The target is the RNA polymerase sigma-70 factor of Sediminicola luteus, or one domain of it: MILEPIVNIASLKERNRIVFRAFFKAHYTNLVAYAHGFLFDRGASEDVVQEVFIKFWEKLPHLNITGTPKGYVYAMVRNACLNHLKKIKVTDTTHLLEMNNMVVASYDFDDYSLENKRLIYNQILKIVEELPPKMRQIFEMRYFYNYKYNEIAEELDVSVNTVKIQLRRSKVRIADMLSALLLLLASS

The starting design is a 64-residue minibinder: SEEERKRIERLQELLDELTSLGVAGASAGEIKAWIRSNPTPEEKADMIFLTAGAVHFIRNYFDR

Backbone model:
């Protein structure tokens, strides 16, 4: 099952402890990773997320949540991180490469807003333009022009297994290219 | 650490290679120019957030 547990806003606003604990448990690790993208300090990141959850619990009956509870809490964490940075002159220069894989595992695409999903899709399209020409062709036929595997194989005079291998390789290559960009961003 | 430094070097070599393949200002080139413009910590974190989501999407959801 890949679907997130459905969190009922009404149950949260009633301060149902079972629903709140399930919500906290489901999102804690990902929120800490998100905060770490701002603070580059695991201890501070955990402190911010814990403080945010306490405030979220205390204010729930009076909150106007215009989106999902998850999205609201992510916004609270972002604001808390920015305030933390203003208060403390945070040192950087620590390389976060060991965090690269942890950062990726901590971000779930399903939880992104529609606008952010569109930005991510556009970024992927730019990376696809940089693929080797034959690999790009197969990728575009499958995902942009909705060719089936056997149709690609017939058009390009290759086996279906070759098409499957090339599609898997293209996905790995795109992920590696994006991971390299993520490393550059995190190390700058 | 020594392992960290070696990983950074390998990833930067990969990025340079990807940039060369992209010749006309690939995503890496756009990111380097953006970094040189001295973005705020908030702007950096937003870009990291979006790029990490893109990697997660490609690895877990693109073929679903």
């Amino acid at each position: 099952m890949i679907l997130e547990p459905i969190v009922n806003i009404a149950s949260l606003k009633e301060r149902n402890r079972i629903v709140f604990r399930a919500f906290f448990k489901a999102h804690y690790t990902n929120l800490v990773a998100y905060a770490h993208g701002f603070l580059f300090d695991r201890g501070a990141s955990e402190d911010v997320v814990q403080e945010v959850f306490i405030k979220f619990w205390e204010k729930l009956p009076h909150l106007n949540i215009t989106g999902t509870p998850k999205g609201y809490v992510y916004a609270m964490v972002r604001n808390a991180c920015l305030n933390h940075l203003k208060k403390i002159k945070v040192t950087d220069t620590t390389h976060l490469l060991e965090m690269n894989n942890m950062v990726v595992a901590s971000y779930d695409f399903d939880d992104y807003s529609l606008e952010n999903k569109r930005l991510i899709y556009n970024q992927i399209l730019k990376i696809v333009e940089e693929l080797p020409p034959k690999m790009r062709q197969i990728f575009e036929m499958r995902y942009f022009y909705n060719y089936k595997y056997n149709e690609i194989a017939e058009e390009l005079d290759v086996s279906v297994n070759t098409v499957k291998i090339q599609l898997r390789r293209s996905k790995v290559r795109i992920a590696d290219m994006l991971s390299a960009l993520l490393l550059l961003l995190a190390s700058s | 650490s020594e392992e960290e430094r070696k990983r950074i070097e390998r990833l930067q070599e990969l990025l340079d290679e990807l940039t060369s393949l992209g010749v006309a200002g690939a995503s890496a080139g756009e990111i380097k120019a953006w970094i040189r413009s001295n973005p705020t910590p908030e702007e950096k974190a937003d870009m990291i957030f979006l790029t990490a989501g893109a990697v997660h999407f490609i690895r877990n959801y693109f073929d679903r």

The site is largely helical. It offers hydrophobic side chains such as L178, L182 and L185, an aromatic and acidic stretch from Y107 to Y112, and the lysines K126 and K171. The binder meets it mainly through helix 3. Residues numbered above 64 are always the target's, and changes are always in the binder. All structures and binding outcomes here are computed, not measured.

## Step 1

E30, in binder helix 2, forms a salt bridge with target K126. What is the predicted effect of E30->K on binding?

Decline. The variant has no reliable placement, probably because an attraction gives way to two neighboring positive charges.

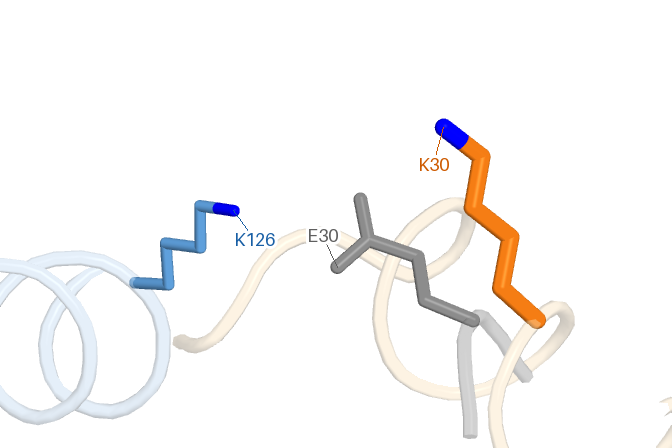
E30->K near target K126, overlaid on the earlier pose, with the old side chain gray, the new one orange and target residues blue. Throughout, dashed lines are the polar contacts of just the one model drawn; the discussion ignores those that don't recur across predictions.

## Step 2

R7, in helix 1, has no stable target contact, while loop residue F62 rests against F139, Y143 and K171. What happens to predicted binding with R7->Y and F62->M?

It stays about level, so neither change is kept. Y7 finds no lasting partner, and M62 retains F139 and Y143 but loses K171. The binder shifts and its Y61 gains a hydrogen bond to D110, perhaps offsetting that loss.

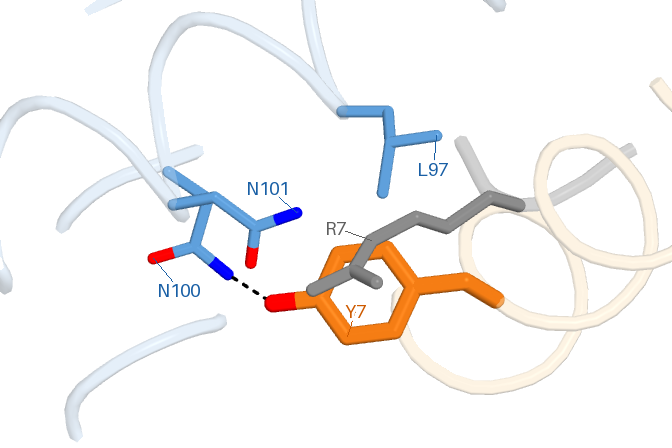
R7->Y near target L97, N100 and N101, with the old binder overlaid on the new pose.

## Step 3

V55, in helix 3, sits against V104 and L178. Is the binder predicted to bind better with V55->A?

No, worse, and its position becomes uncertain. Alanine is probably too short to fill the space between these hydrophobic partners.

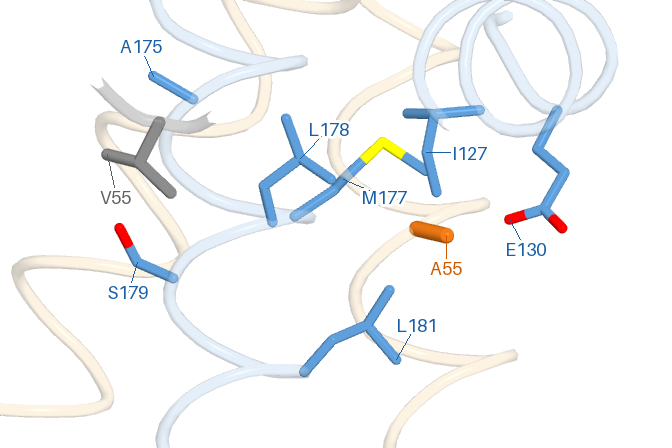
V55->A near target A175, L178 and S179, overlaid on the earlier pose.

## Step 4

I58, in helix 3, touches I124 and I174. Suppose I58->Q were present: would predicted binding be poorer?

Yes, poorer, with no dependable arrangement. Glutamine's amide needs hydrogen-bond partners, which two isoleucine side chains cannot offer.

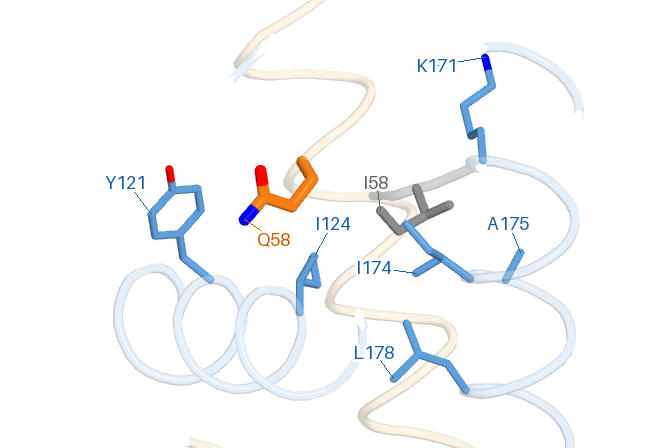
I58->Q near target I124, I174 and L178, overlaid on the earlier pose.

## Step 5

E30 pairs with K126, and A54 in helix 3 contacts L178. How do E30->Q and A54->G together look for binding?

Poor: predicted binding deteriorates and the placement is unclear. Glutamine removes a charge, while glycine removes a methyl group and tends to loosen helices. Either could be responsible.

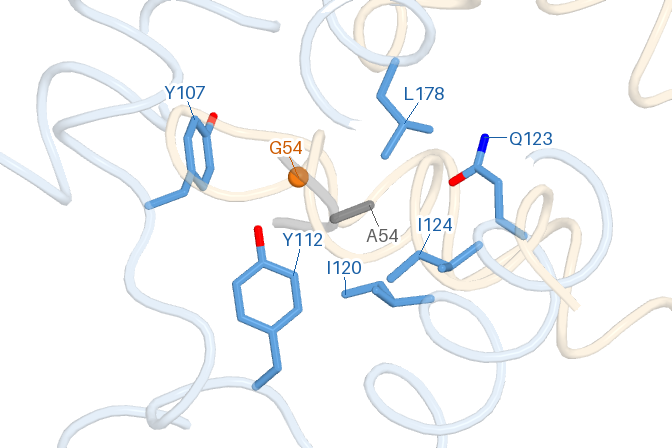
A54->G near target I120, I124 and L178, overlaid on the earlier pose.

## Step 6

Loop residue F62 lies against F139, Y143 and K171. Which word describes the predicted effect of F62->I?

Improvement, and this becomes the current lead. I62 keeps all three partners as the binder shifts, while binder I35 loses L184. The contacts do not explain the gain, though a compact, branched side chain may fit more comfortably than a ring.

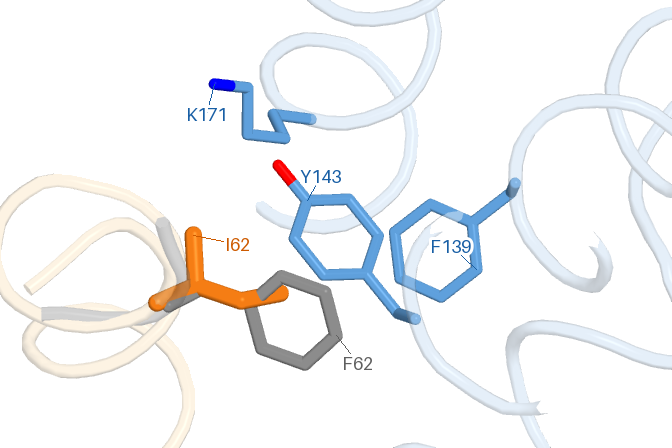
F62->I beside target F139, Y143 and K171.

## Step 7

In helix 3 of the current lead, K44 hydrogen-bonds to the backbone of S188. Y61 hydrogen-bonds to D108 and touches F109 and D110. What happens to predicted binding with K44->R and Y61->R?

It goes down, and no trustworthy complex emerges. Arginine's broad tip may disturb the hydrogen bond at either position, but the two effects cannot be separated.

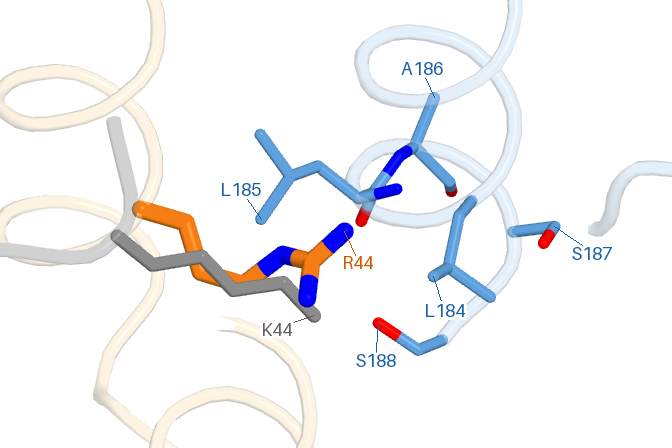
K44->R near target L185, S187 and S188, overlaid on the earlier pose.

## Step 8

A28, in helix 2, only grazes L181, and A45, in helix 3, contacts L82. Is binding predicted to be better with A28->M and A45->M?

No, far worse. The binder finds no settled position, suggesting that at least one of these spots lacks room for methionine.

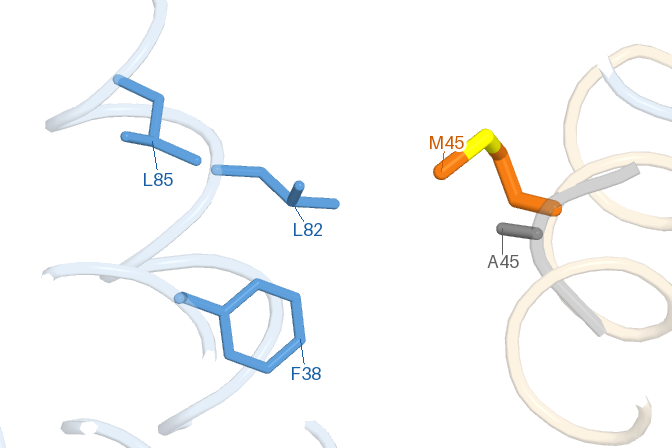
A45->M near the target's F38, L82 and L85.

## Step 9

M47, in helix 3, leans on L185. Suppose it underwent M47->S: would the design be expected to bind more poorly?

Yes, much more poorly, with its placement in doubt. Small, polar serine probably cannot cover the leucine as a long nonpolar side chain does.

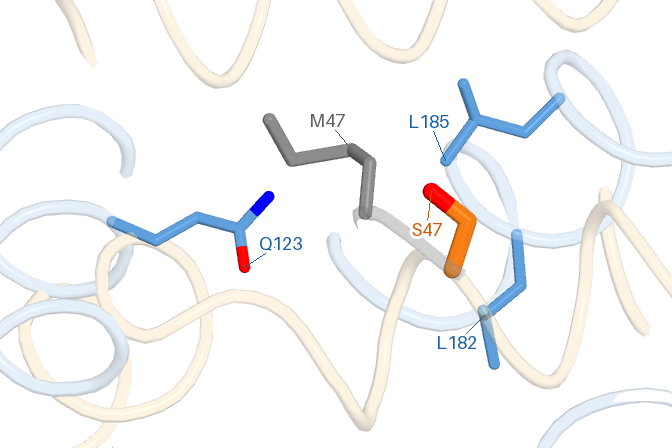
M47->S near target Q123, L182 and L185, overlaid on the earlier pose.

## Step 10

Loop residue I62 contacts F139, Y143 and K171. How does I62->V look for binding?

Unfavorable: predicted binding weakens and the fit is uncertain. Valine is also branched but has one carbon fewer, so it may fall short of these partners.

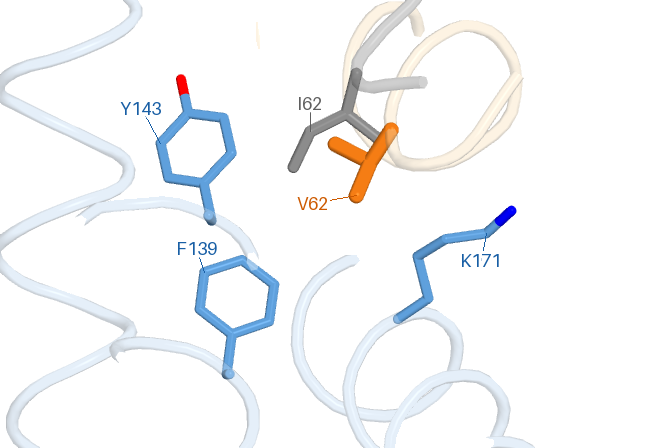
I62->V beside target F139, Y143 and K171.

## Step 11

Y61, late in helix 3, hydrogen-bonds to D108 and lies along F109 and D110. What is the predicted consequence of Y61->V?

Decline. No convincing arrangement appears. Valine has neither tyrosine's reach nor its hydroxyl, which probably matters beside this acidic loop in the present pose.

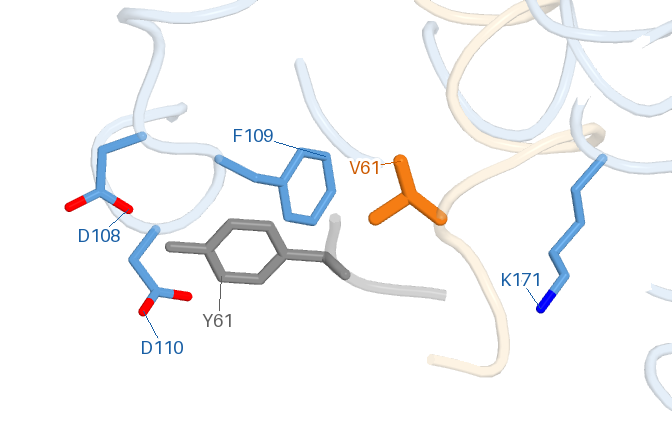
Y61->V near target D108, F109 and D110, overlaid on the earlier pose.

## Step 12

T19, in helix 1, makes no consistent target contact. What happens to predicted binding with T19->I?

It rises greatly, and the change joins F62->I in the current lead. I19 settles against Q123, K126 and I127. The binder shifts, bringing its I8 and Q12 onto L119 and its L15 onto Q123. The E30–K126 salt bridge disappears, as do contacts from A54 to I124 and H56 to D108. Replacing a hydroxyl with hydrocarbon probably anchors helix 1 well enough to outweigh those losses.

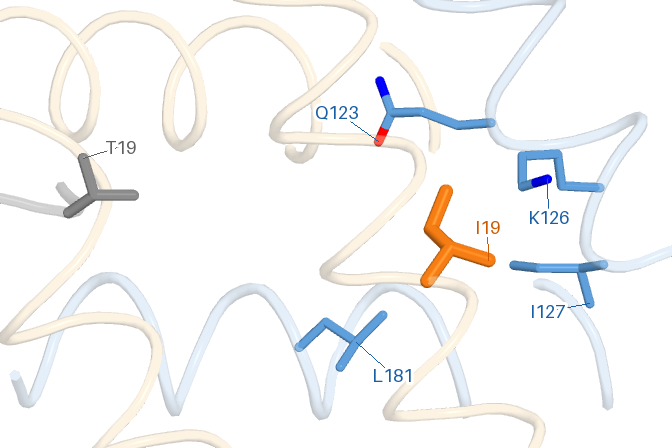
T19->I near target Q123, K126 and I127, with the old binder overlaid on the new pose.

## Step 13

T51, in helix 3, now hydrogen-bonds to Q123 and nestles against L178 and L182. Does T51->M give better predicted binding?

No, much worse, and the binder cannot be placed with confidence. Methionine gives up the hydroxyl and likely crowds a snug position.

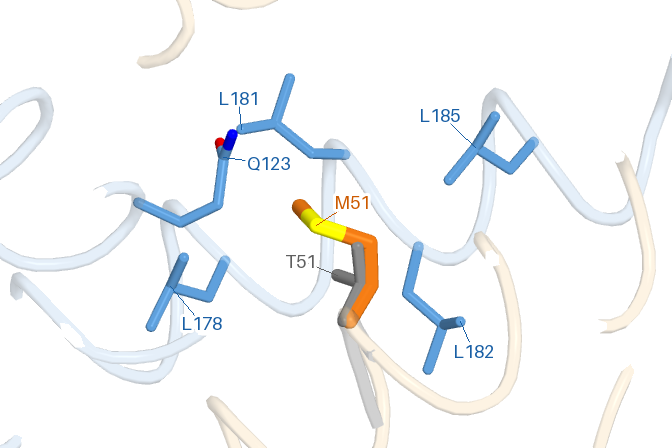
T51->M among target Q123, L178 and L182.

## Step 14

In the current lead, Y61 of helix 3 no longer holds any regular target contact. Suppose Y61->F were present: would predicted binding suffer?

No, it is about as good as before, and tyrosine stays. F61 meets M102 and S106, and binder F57 gains V103, without a net benefit. The hydroxyl seems dispensable in this pose.

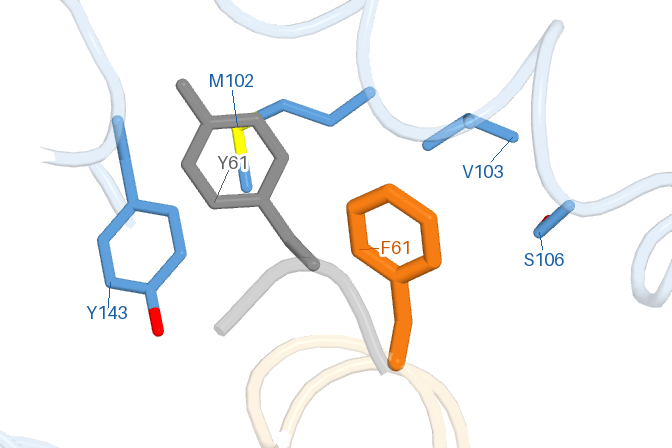
Y61->F near target M102, V103 and S106.

## Step 15

F49, in helix 3, rests on Y107. How does F49->E look for binding?

Very poor: predicted binding drops sharply, leaving no credible placement. Glutamate sacrifices the contact between two rings and may be repelled by the target's acidic loop.

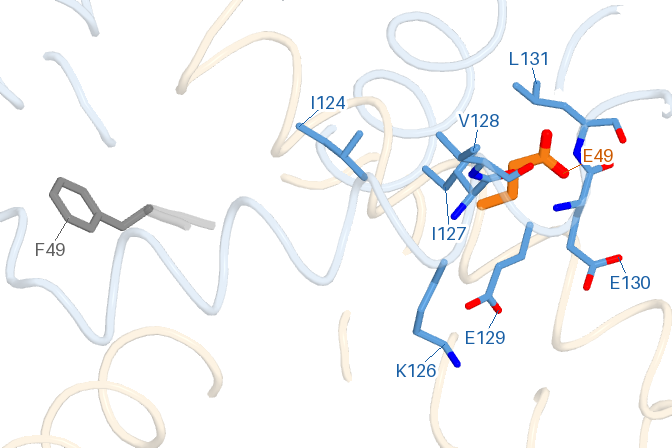
F49->E, overlaid on the earlier pose, with target K126, I127 and E130 among the residues drawn.

## Step 16

In helix 3, H56 touches V104, while Y61 has no steady partner. Which word sums up the predicted effect of H56->D with Y61->K?

Improvement, and both are kept. D56 hydrogen-bonds to the backbone of F109, though it sits near the like-charged D108. K61 forms a salt bridge with D108 and touches D110, perhaps easing that repulsion. Elsewhere, binder Q12 gains a hydrogen bond to N122, A54 trades Q123 for I120, and L50 loses a backbone hydrogen bond to Q123. Neither change can take sole credit, and the decline with arginine in step 7 involved another pose and another accompanying change.

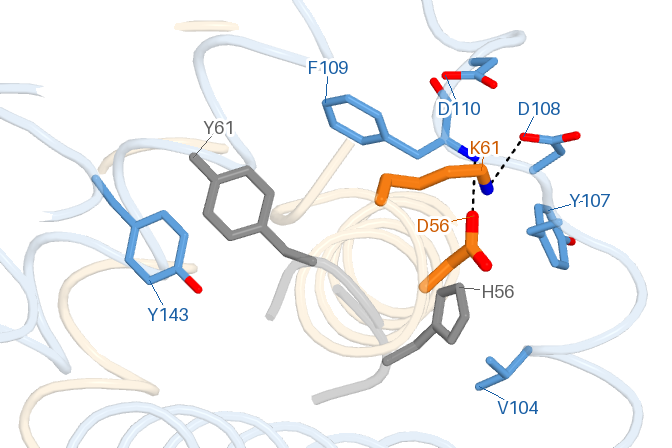
H56->D and Y61->K near target D108, F109 and D110.

## The resulting design

The best design carries T19->I, H56->D, Y61->K and F62->I, and is predicted to bind far better than the start, with a confidently modelled interface: SEEERKRIERLQELLDELISLGVAGASAGEIKAWIRSNPTPEEKADMIFLTAGAVDFIRNKIDR

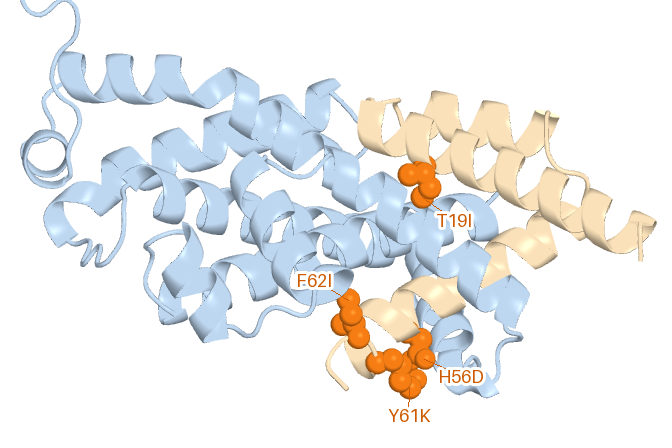
The final complex, with the target pale blue, the binder pale orange and the changed side chains as orange spheres.

## What the target wants

The predictions favor a mostly hydrophobic helix 3: a long side chain at 47 against L185, an aromatic ring at 49 against Y107, valine at 55 against V104 and L178, and isoleucine at 58 against I174. Position 51 favors threonine, which is compact and can hydrogen-bond to Q123. Isoleucine suits 19, against Q123 and K126, and 62, against F139 and Y143. At the acidic loop, aspartate at 56 and lysine at 61 are favored as a pair.

The predictions disfavor small or polar replacements at 47, 49, 55 and 58, valine at 62, and methionine at 51 or at 28 and 45 together. Lysine at 30 also fares poorly while that position faces K126, although the salt bridge there can be given up when helix 1 gains a broader hold.